# Changing a minibinder against a threonyl-tRNA synthetase editing domain

The target is a threonyl-tRNA synthetase editing domain-containing protein from the Microgenomates group.

Target sequence: MKGLIWNCKTVAWKNGEKLYKKKNNCLLVYICCESGDKGKQIKQTVRRIIQLNNKRYNKNKVIIFPFAHLSNNIMPGHHAKEIMLNISEMLQRTSSVSVMDFNVSKEVKIHLLPENKDVSYFSY

Starting binder sequence: MTARERARRLLRELEEIAARIEERSPRRPGPLRIRVDYESPPDDPDRYYVYVYIKVYDPSDNDRDPLPLSE

In silico complex, binder last:
Amino acid sequence: MKGLIWNCKTVAWKNGEKLYKKKNNCLLVYICCESGDKGKQIKQTVRRIIQLNNKRYNKNKVIIFPFAHLSNNIMPGHHAKEIMLNISEMLQRTSSVSVMDFNVSKEVKIHLLPENKDVSYFSY
Amino acid sequence: MTARERARRLLRELEEIAARIEERSPRRPGPLRIRVDYESPPDDPDRYYVYVYIKVYDPSDNDRDPLPLSE
Repeated sequence: MKGLIWNCKTVAWKNGEKLYKKKNNCLLVYICCESGDKGKQIKQTVRRIIQLNNKRYNKNKVIIFPFAHLSNNIMPGHHAKEIMLNISEMLQRTSSVSVMDFNVSKEVKIHLLPENKDVSYFSY
Repeated sequence: MTARERARRLLRELEEIAARIEERSPRRPGPLRIRVDYESPPDDPDRYYVYVYIKVYDPSDNDRDPLPLSE
């Protein structure tokens, strides 16, 4: 499992021709599910997001961005969706979670304040 | 390090991430476009914002608009 964790001022996203959804002061989490990902990778990913949030960002909003462009060994989209929804469910214990639509074209606008270490990468 | 220098470092890091993603995309999906800009907002000239614009096309999507060729 690979991903990015971005500490954002603002994230706006839409699928196709719909209106933009917008969140302020949030974590944007890119998730790429890889072949062989299972409960271990899910737990490590959730732990990493919670740890970064507790130690550094203190954000109560998380946006999950399904983003298969991070790996050469991607999982089939149906299984990847199930894994990302499990991650979302576990994070909902401590955060407001939004999940971007799966299997649709998307436009994402991201505003960062480069005042801190605002970008993290993970690979589990 | 100044706010400008931090913004310039973040911009470089994001451009490197974007370049790696575009080069290594395994699916050859419909076009992926990442653009990274950096600017001072009009209402806070002492700050620098980094803007990332991502356009992702999914072949299974009913949206048939191609990536603009004029950029």

All structures and outcomes here are predictions from a modelled interface, not measurements.

## Trial 1: leucine 14 to arginine

Leu14, in the binder's first helix, rests against the target's Trp6. Changing it to arginine is predicted to be harmful, and the starting design remains the current lead. The variant cannot be placed on the target with confidence, so its contacts are unknown. A long, charged side chain probably suits this aromatic surface less well than leucine does.

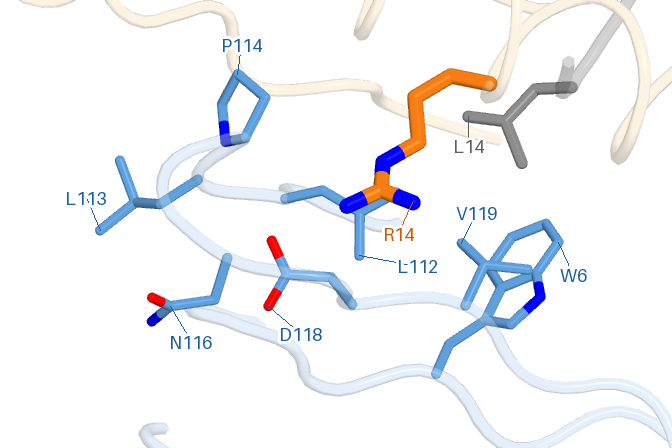
Leucine 14 (old side chain, gray) to arginine (new, orange), overlaid on the earlier pose near target residues (blue) including Trp6, Leu112 and Val119. Dashes in these pictures mark polar contacts in a single prediction; the discussion ignores those that don't recur across predictions.

## Trial 2: valine 52 to serine

Val52, on the binder's second strand, touches the target's Trp6 and Ile110 and pairs with Ile110 through backbone hydrogen bonding. With serine, the predicted effect is strongly negative, and the change is dropped. Again no reliable pose emerges. Serine is smaller, more polar and less inclined to form strands, so it may undermine both packing and pairing.

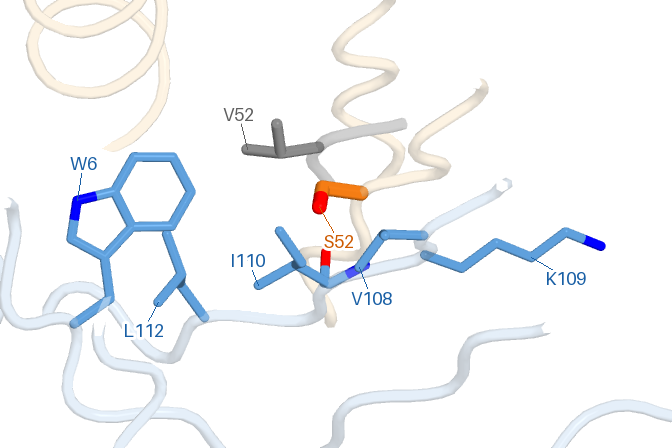
Valine 52 to serine, overlaid on the earlier pose beside the target's Trp6, Ile110 and Leu112.

## Trial 3: isoleucine 17 to glutamine

Ile17, in the binder's first helix, only grazes the target's Leu4 and Val119. Glutamine is predicted to be harmless, though with no gain it is not kept. It settles against Leu4, while binder Leu10 gains the target's Val119 and binder Ile21 loses the target's Leu70. A lightly engaged position can apparently accept a polar side chain.

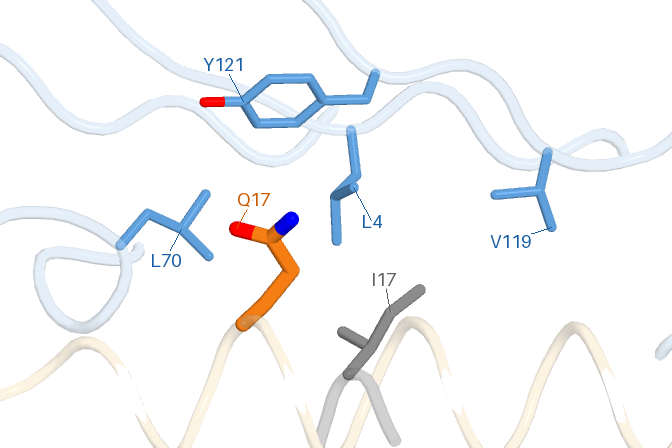
Isoleucine 17 to glutamine, with the target's Leu4, Leu70, Val119 and Tyr121.

## Trial 4: arginine 24 to isoleucine

Arg24, in the loop after the binder's first helix, brushes the target's Ser71 and Asn72. With isoleucine, the modelled interaction gets much stronger, and this variant becomes the current lead.

Ile24 lies against the target's Leu70 and Ser71. Binder Ser25 also gains a hydrogen bond to the target's His69, although binder Pro29 loses its contact there. The likely benefit is that a compact hydrophobic group covers Leu70, which the flexible, charged arginine did not.

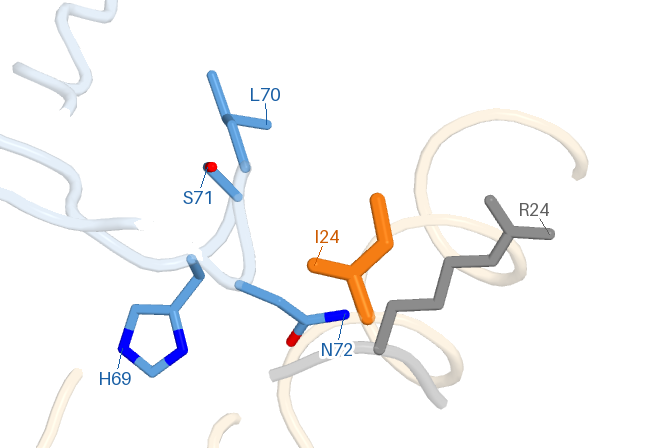
Arginine 24 to isoleucine, with the target's His69, Leu70, Ser71 and Asn72.

## Trial 5: tyrosine 49 to histidine

Tyr49, on the binder's second strand, contacts the target's Lys9 and Leu113. The predicted effect of histidine is neutral, so tyrosine stays. His49 retains Leu113 and both touches and hydrogen-bonds to the target's His111. Meanwhile binder Ser25 loses its bond to the target's His69, so gains and losses may cancel.

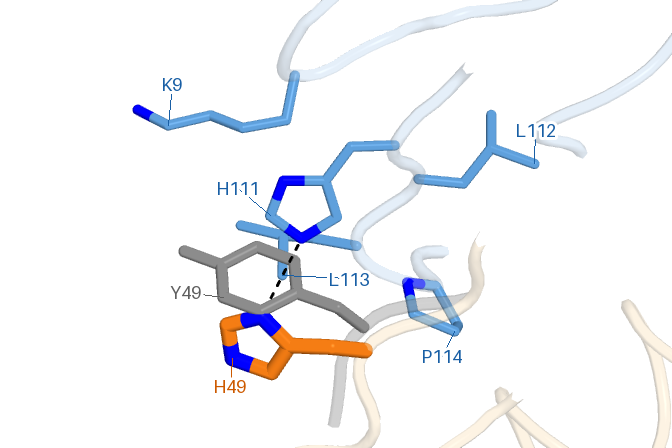
Tyrosine 49 to histidine, with the target's Lys9, His111 and Leu113.

## Trial 6: alanine 7 to leucine and asparagine 62 to glutamine

Ala7, in the binder's first helix, lightly touches the target's Pro114, while the binder's loop residue Asn62 has no lasting target contact. Together the changes are predicted to be helpful, and both enter the current lead.

Neither new side chain explains this directly: Leu7 still only grazes Pro114, and Gln62 remains free. However, binder Arg6 now meets Pro114 and hydrogen-bonds to its backbone, and binder Arg9 bonds to the target's Asn116. The helix may sit better against this loop, but neither change can be credited separately.

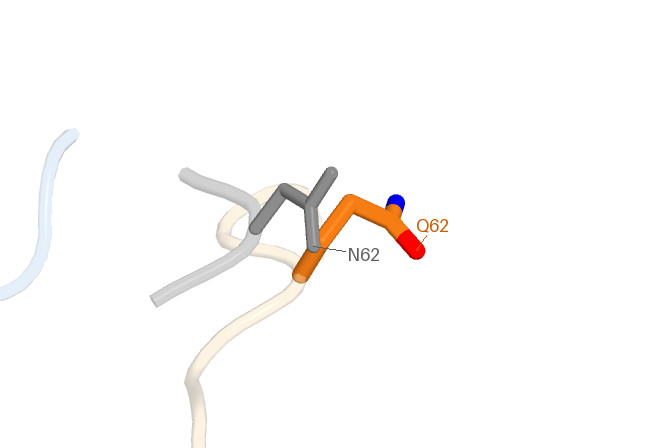
Asparagine 62 to glutamine, with no target residue close enough to draw.

## Trial 7: isoleucine 54 to glutamine

Ile54, on the binder's second strand, nestles among the target's Tyr30, Phe65 and Ile110, and its backbone pairs with the target's Val108. Glutamine makes the modelled interaction much weaker and is discarded.

Gln54 keeps the pairing, hydrogen-bonds to Tyr30 and reaches the target's Phe67, but loses Phe65 and Ile110. The binder's helix also loses contacts with the target's Trp6 and Val119. The new bond probably cannot make up for a poorer fit in a hydrophobic pocket.

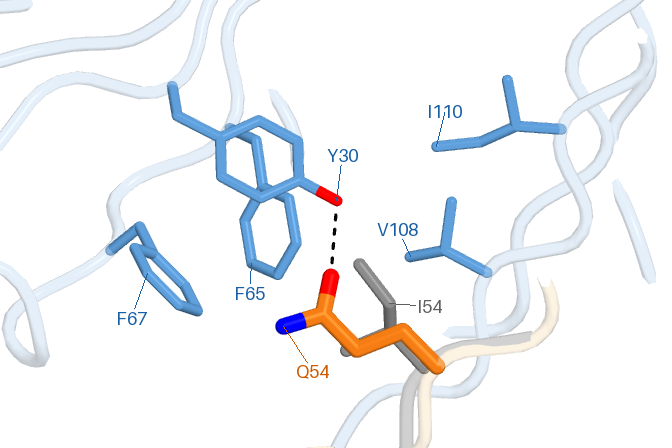
Isoleucine 54 to glutamine, with the target's Tyr30, Phe65, Phe67 and Ile110.

## Trial 8: leucine 14 to serine

In the current lead, binder Leu14 touches the target's Trp6 and Leu112. Serine is predicted to be very harmful, so leucine stays. Ser14 merely skims the target's Leu4, the binder shifts, and its Arg6 loses the target's Pro114 and Glu115. Taken with the arginine trial, this suggests that the helix needs a sizeable hydrophobic anchor here.

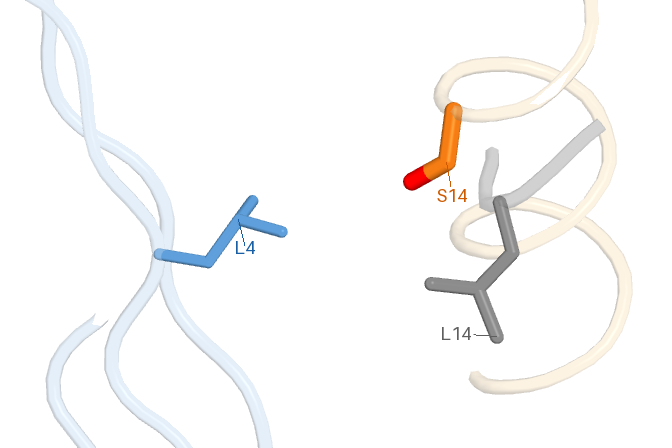
Leucine 14 to serine beside the target's Leu4, with the old binder overlaid on the new pose.

## Trial 9: tyrosine 57 to asparagine

The binder's loop residue Tyr57 makes only glancing contact with the target's Ser105. Asparagine leaves the modelled interaction about the same and is not adopted. Asn57 hydrogen-bonds to Ser105 through its backbone, while binder Val50 loses side-chain contact with the target's Leu112. The aromatic ring seems to contribute little.

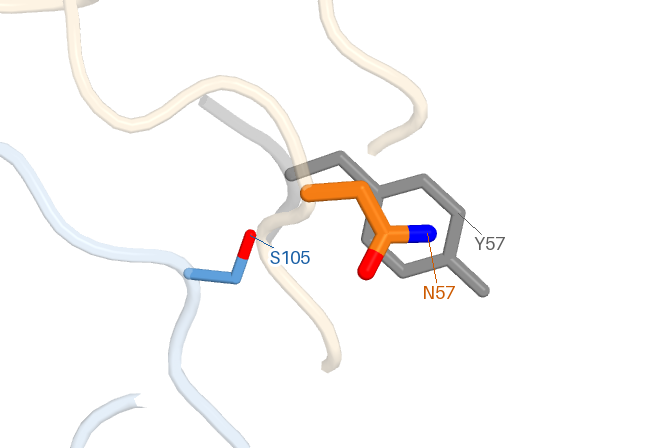
Tyrosine 57 to asparagine, with the target's Ser105.

## Trial 10: arginine 28 to tyrosine and isoleucine 54 to tryptophan

The binder's loop residue Arg28 lies against the target's His69 and Ile74, and binder Ile54 fills the pocket of Tyr30, Phe65 and Ile110. The predicted effect of the pair is strongly negative, and neither is kept.

Tyr28 keeps His69 but exchanges Ile74 for the target's Ala68. Trp54 adds the target's Trp6 and Phe67 and hydrogen-bonds to Tyr30, yet loses Phe65. As with glutamine at 54, the binder's helix loses contacts with Trp6 and Val119. Tryptophan may be too bulky, though the change at 28 could share the blame.

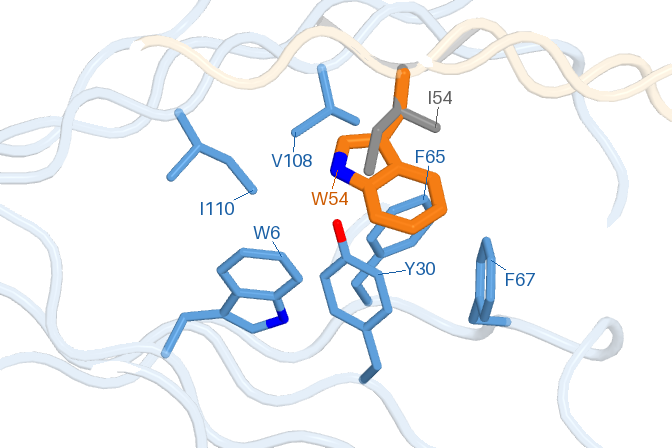
Isoleucine 54 to tryptophan, with the target's Trp6, Tyr30, Phe65, Phe67 and Ile110.

## Trial 11: tyrosine 49 to leucine and valine 56 to phenylalanine

On the binder's second strand, Tyr49 touches the target's Leu113, while Val56 contacts the target's Phe65 and Phe67 and pairs with the backbone of its Lys106. The combination is predicted to be harmless, and the current lead stands. Leu49 hardly reaches Leu113, whereas Phe56 keeps valine's contacts and also leans on Lys106. There seems to be room for a ring at 56, although a gain at one position could mask a loss at the other.

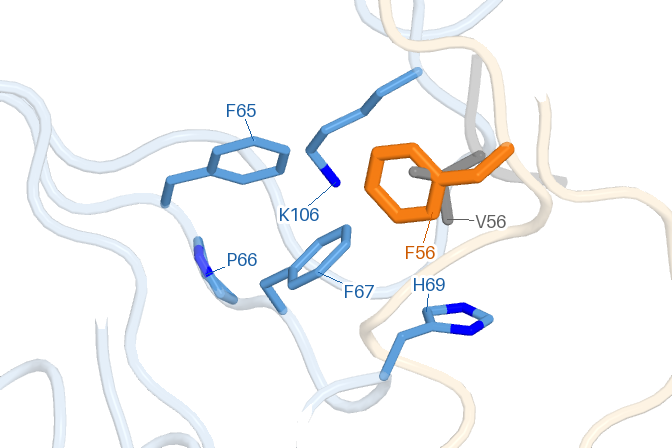
Valine 56 to phenylalanine, with the target's Phe65, Phe67 and Lys106.

## Trial 12: tyrosine 51 to phenylalanine and aspartate 61 to valine

Tyr51, on the binder's second strand, rests on the target's His111, and the binder's loop residue Asp61 has no persistent contact in the current lead. The predicted effect is neutral, and both changes are set aside. Phe51 still meets His111 and Val61 stays free, suggesting that tyrosine's hydroxyl is dispensable here.

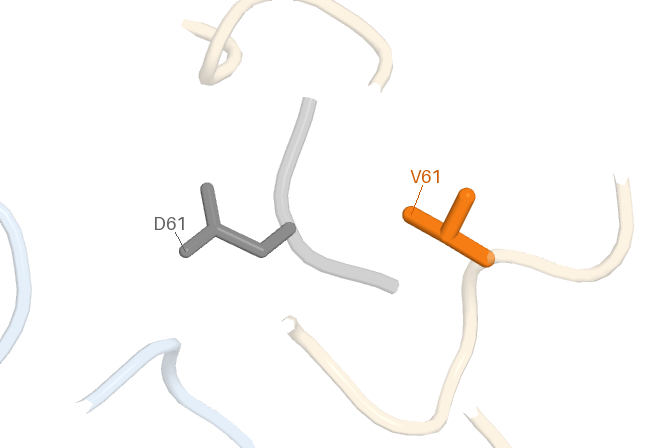
Aspartate 61 to valine, with the old binder overlaid on the new pose and no target residue close enough to draw.

## Trial 13: tyrosine 49 to histidine

This change returns in a binder that now carries Leu7 and Gln62, where Tyr49 touches the target's Leu113. The modelled interaction gets stronger, and His49 joins the current lead.

Histidine again hydrogen-bonds to the target's His111 and touches both it and Leu113. This time the pose shifts: binder Ser25 and Arg28 bond to the target's Asn72, and binder Pro29 regains the target's His69, while some contacts elsewhere lapse. Since the His111 bond also formed in trial 5 without benefit, the gain probably depends on how the whole binder settles.

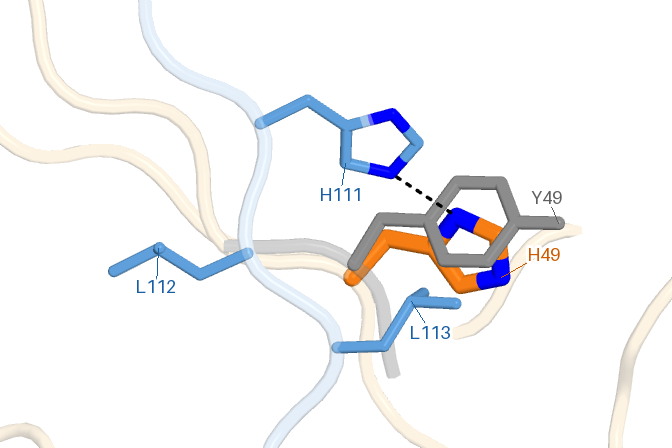
Tyrosine 49 to histidine, with the target's His111, Leu112 and Leu113.

## Trial 14: arginine 64 to glutamine

Arg64, in the binder's tail, has no regular contact with the target. Glutamine is predicted to be harmless but is not retained. It makes no lasting contact either, so the charge probably matters little. Binder Arg28 loses its bond to the target's Asn72 at no evident cost.

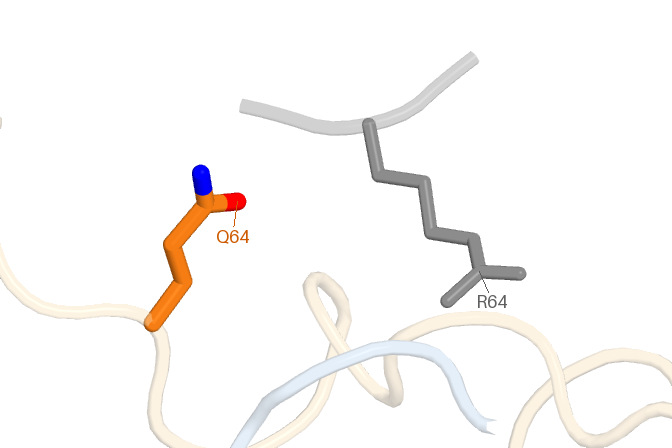
Arginine 64 to glutamine, with the old binder overlaid on the new pose and no target residue close enough to draw.

## Trial 15: arginine 64 to glutamine and proline 68 to glutamine

Neither Arg64 nor Pro68 in the binder's tail stays in touch with the target. Changing both leaves the modelled interaction essentially unchanged, and the current lead stands. Both glutamines remain free. Binder Asp61 picks up the target's Val104 and Ser105, apparently to little effect.

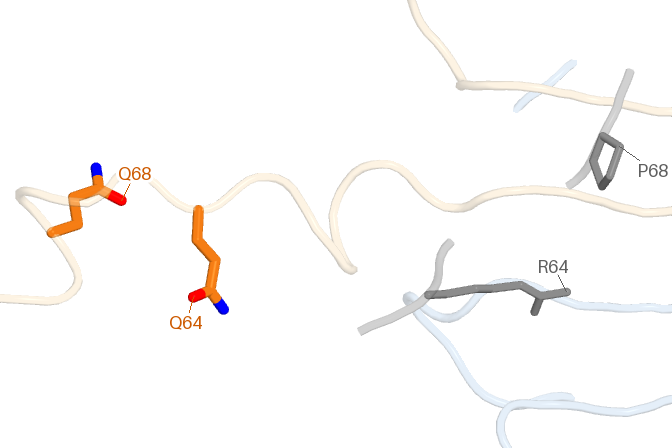
Arginine 64 and proline 68 to glutamine, with the old binder overlaid on the new pose and no target residue close enough to draw.

## Trial 16: isoleucine 21 to asparagine

Ile21, late in the binder's first helix, sits against the target's Phe67. Asparagine is predicted to be very harmful and is rejected. Asn21 touches the target's His69 instead, and the pose shifts. Further along the helix, Arg6, Arg9 and Leu10 lose the target's Pro114, Asn116 and Leu112, respectively. Binder Arg6 gains a salt bridge to the target's Asp118 but approaches its like-charged Arg56. Losing the hydrophobic hold on Phe67 likely unseats the helix.

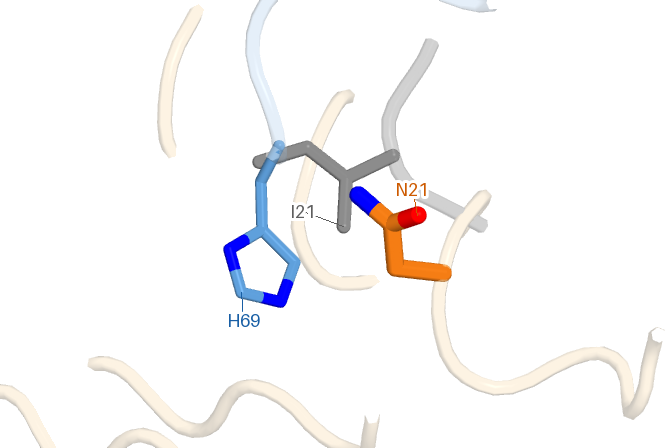
Isoleucine 21 to asparagine beside the target's His69, with the old binder overlaid on the new pose.

## Trial 17: serine 60 to glycine

The binder's loop residue Ser60 just brushes the target's Asn103. With glycine, the predicted effect is neutral, and serine stays. Gly60 has no sustained target contact, so the original touch was probably incidental.

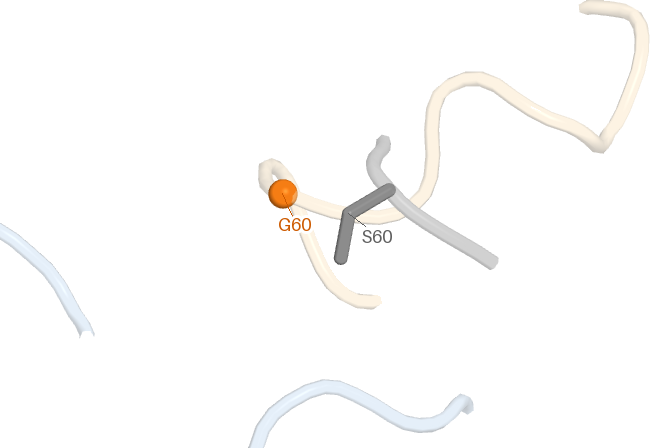
Serine 60 to glycine, with the old binder overlaid on the new pose and no target residue close enough to draw.

## The final design and what the target favors

The best design comes from trial 13 and carries alanine 7 to leucine, arginine 24 to isoleucine, tyrosine 49 to histidine and asparagine 62 to glutamine. Its interface is modelled with confidence, and its predicted interaction is much stronger than the starting design's.

Final binder sequence: MTARERLRRLLRELEEIAARIEEISPRRPGPLRIRVDYESPPDDPDRYHVYVYIKVYDPSDQDRDPLPLSE

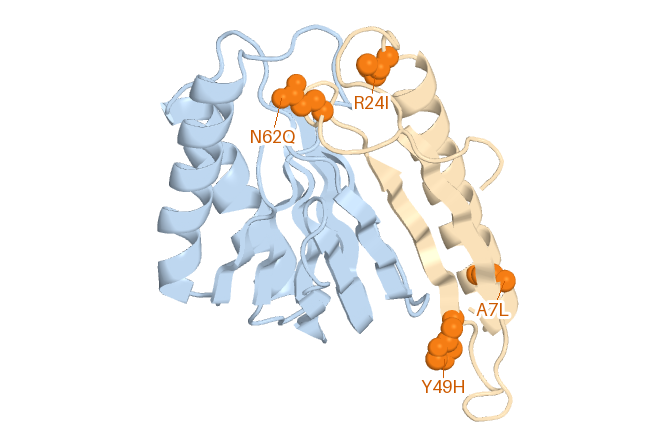
The final complex, with the target pale blue, the binder pale orange and side chains that differ from the start as orange spheres.

The predictions favor a binder strand whose Val50, Val52, Ile54 and Val56 pair with the target's backbone at Leu112, Ile110, Val108 and Lys106. Branched hydrophobic side chains suit binder position 52, against the target's Trp6 and Ile110, and position 54, against its Tyr30, Phe65 and Ile110. Alongside the strand, the binder needs hydrophobic anchors: Leu14 on the target's Trp6, Ile21 on its Phe67 and Ile24 on its Leu70.

Polar contacts fit around this core, with binder His49 at the target's His111 and binder Arg9 at its Asn116, although the histidine's benefit depends on context. Binder positions 17, 57, 60 and 64 tolerate the changes tried without gaining from them. The predictions argue against polar or charged side chains at binder positions 14, 21, 52 and 54, even when they offer a new hydrogen bond, and more tentatively against tryptophan's bulk at 54.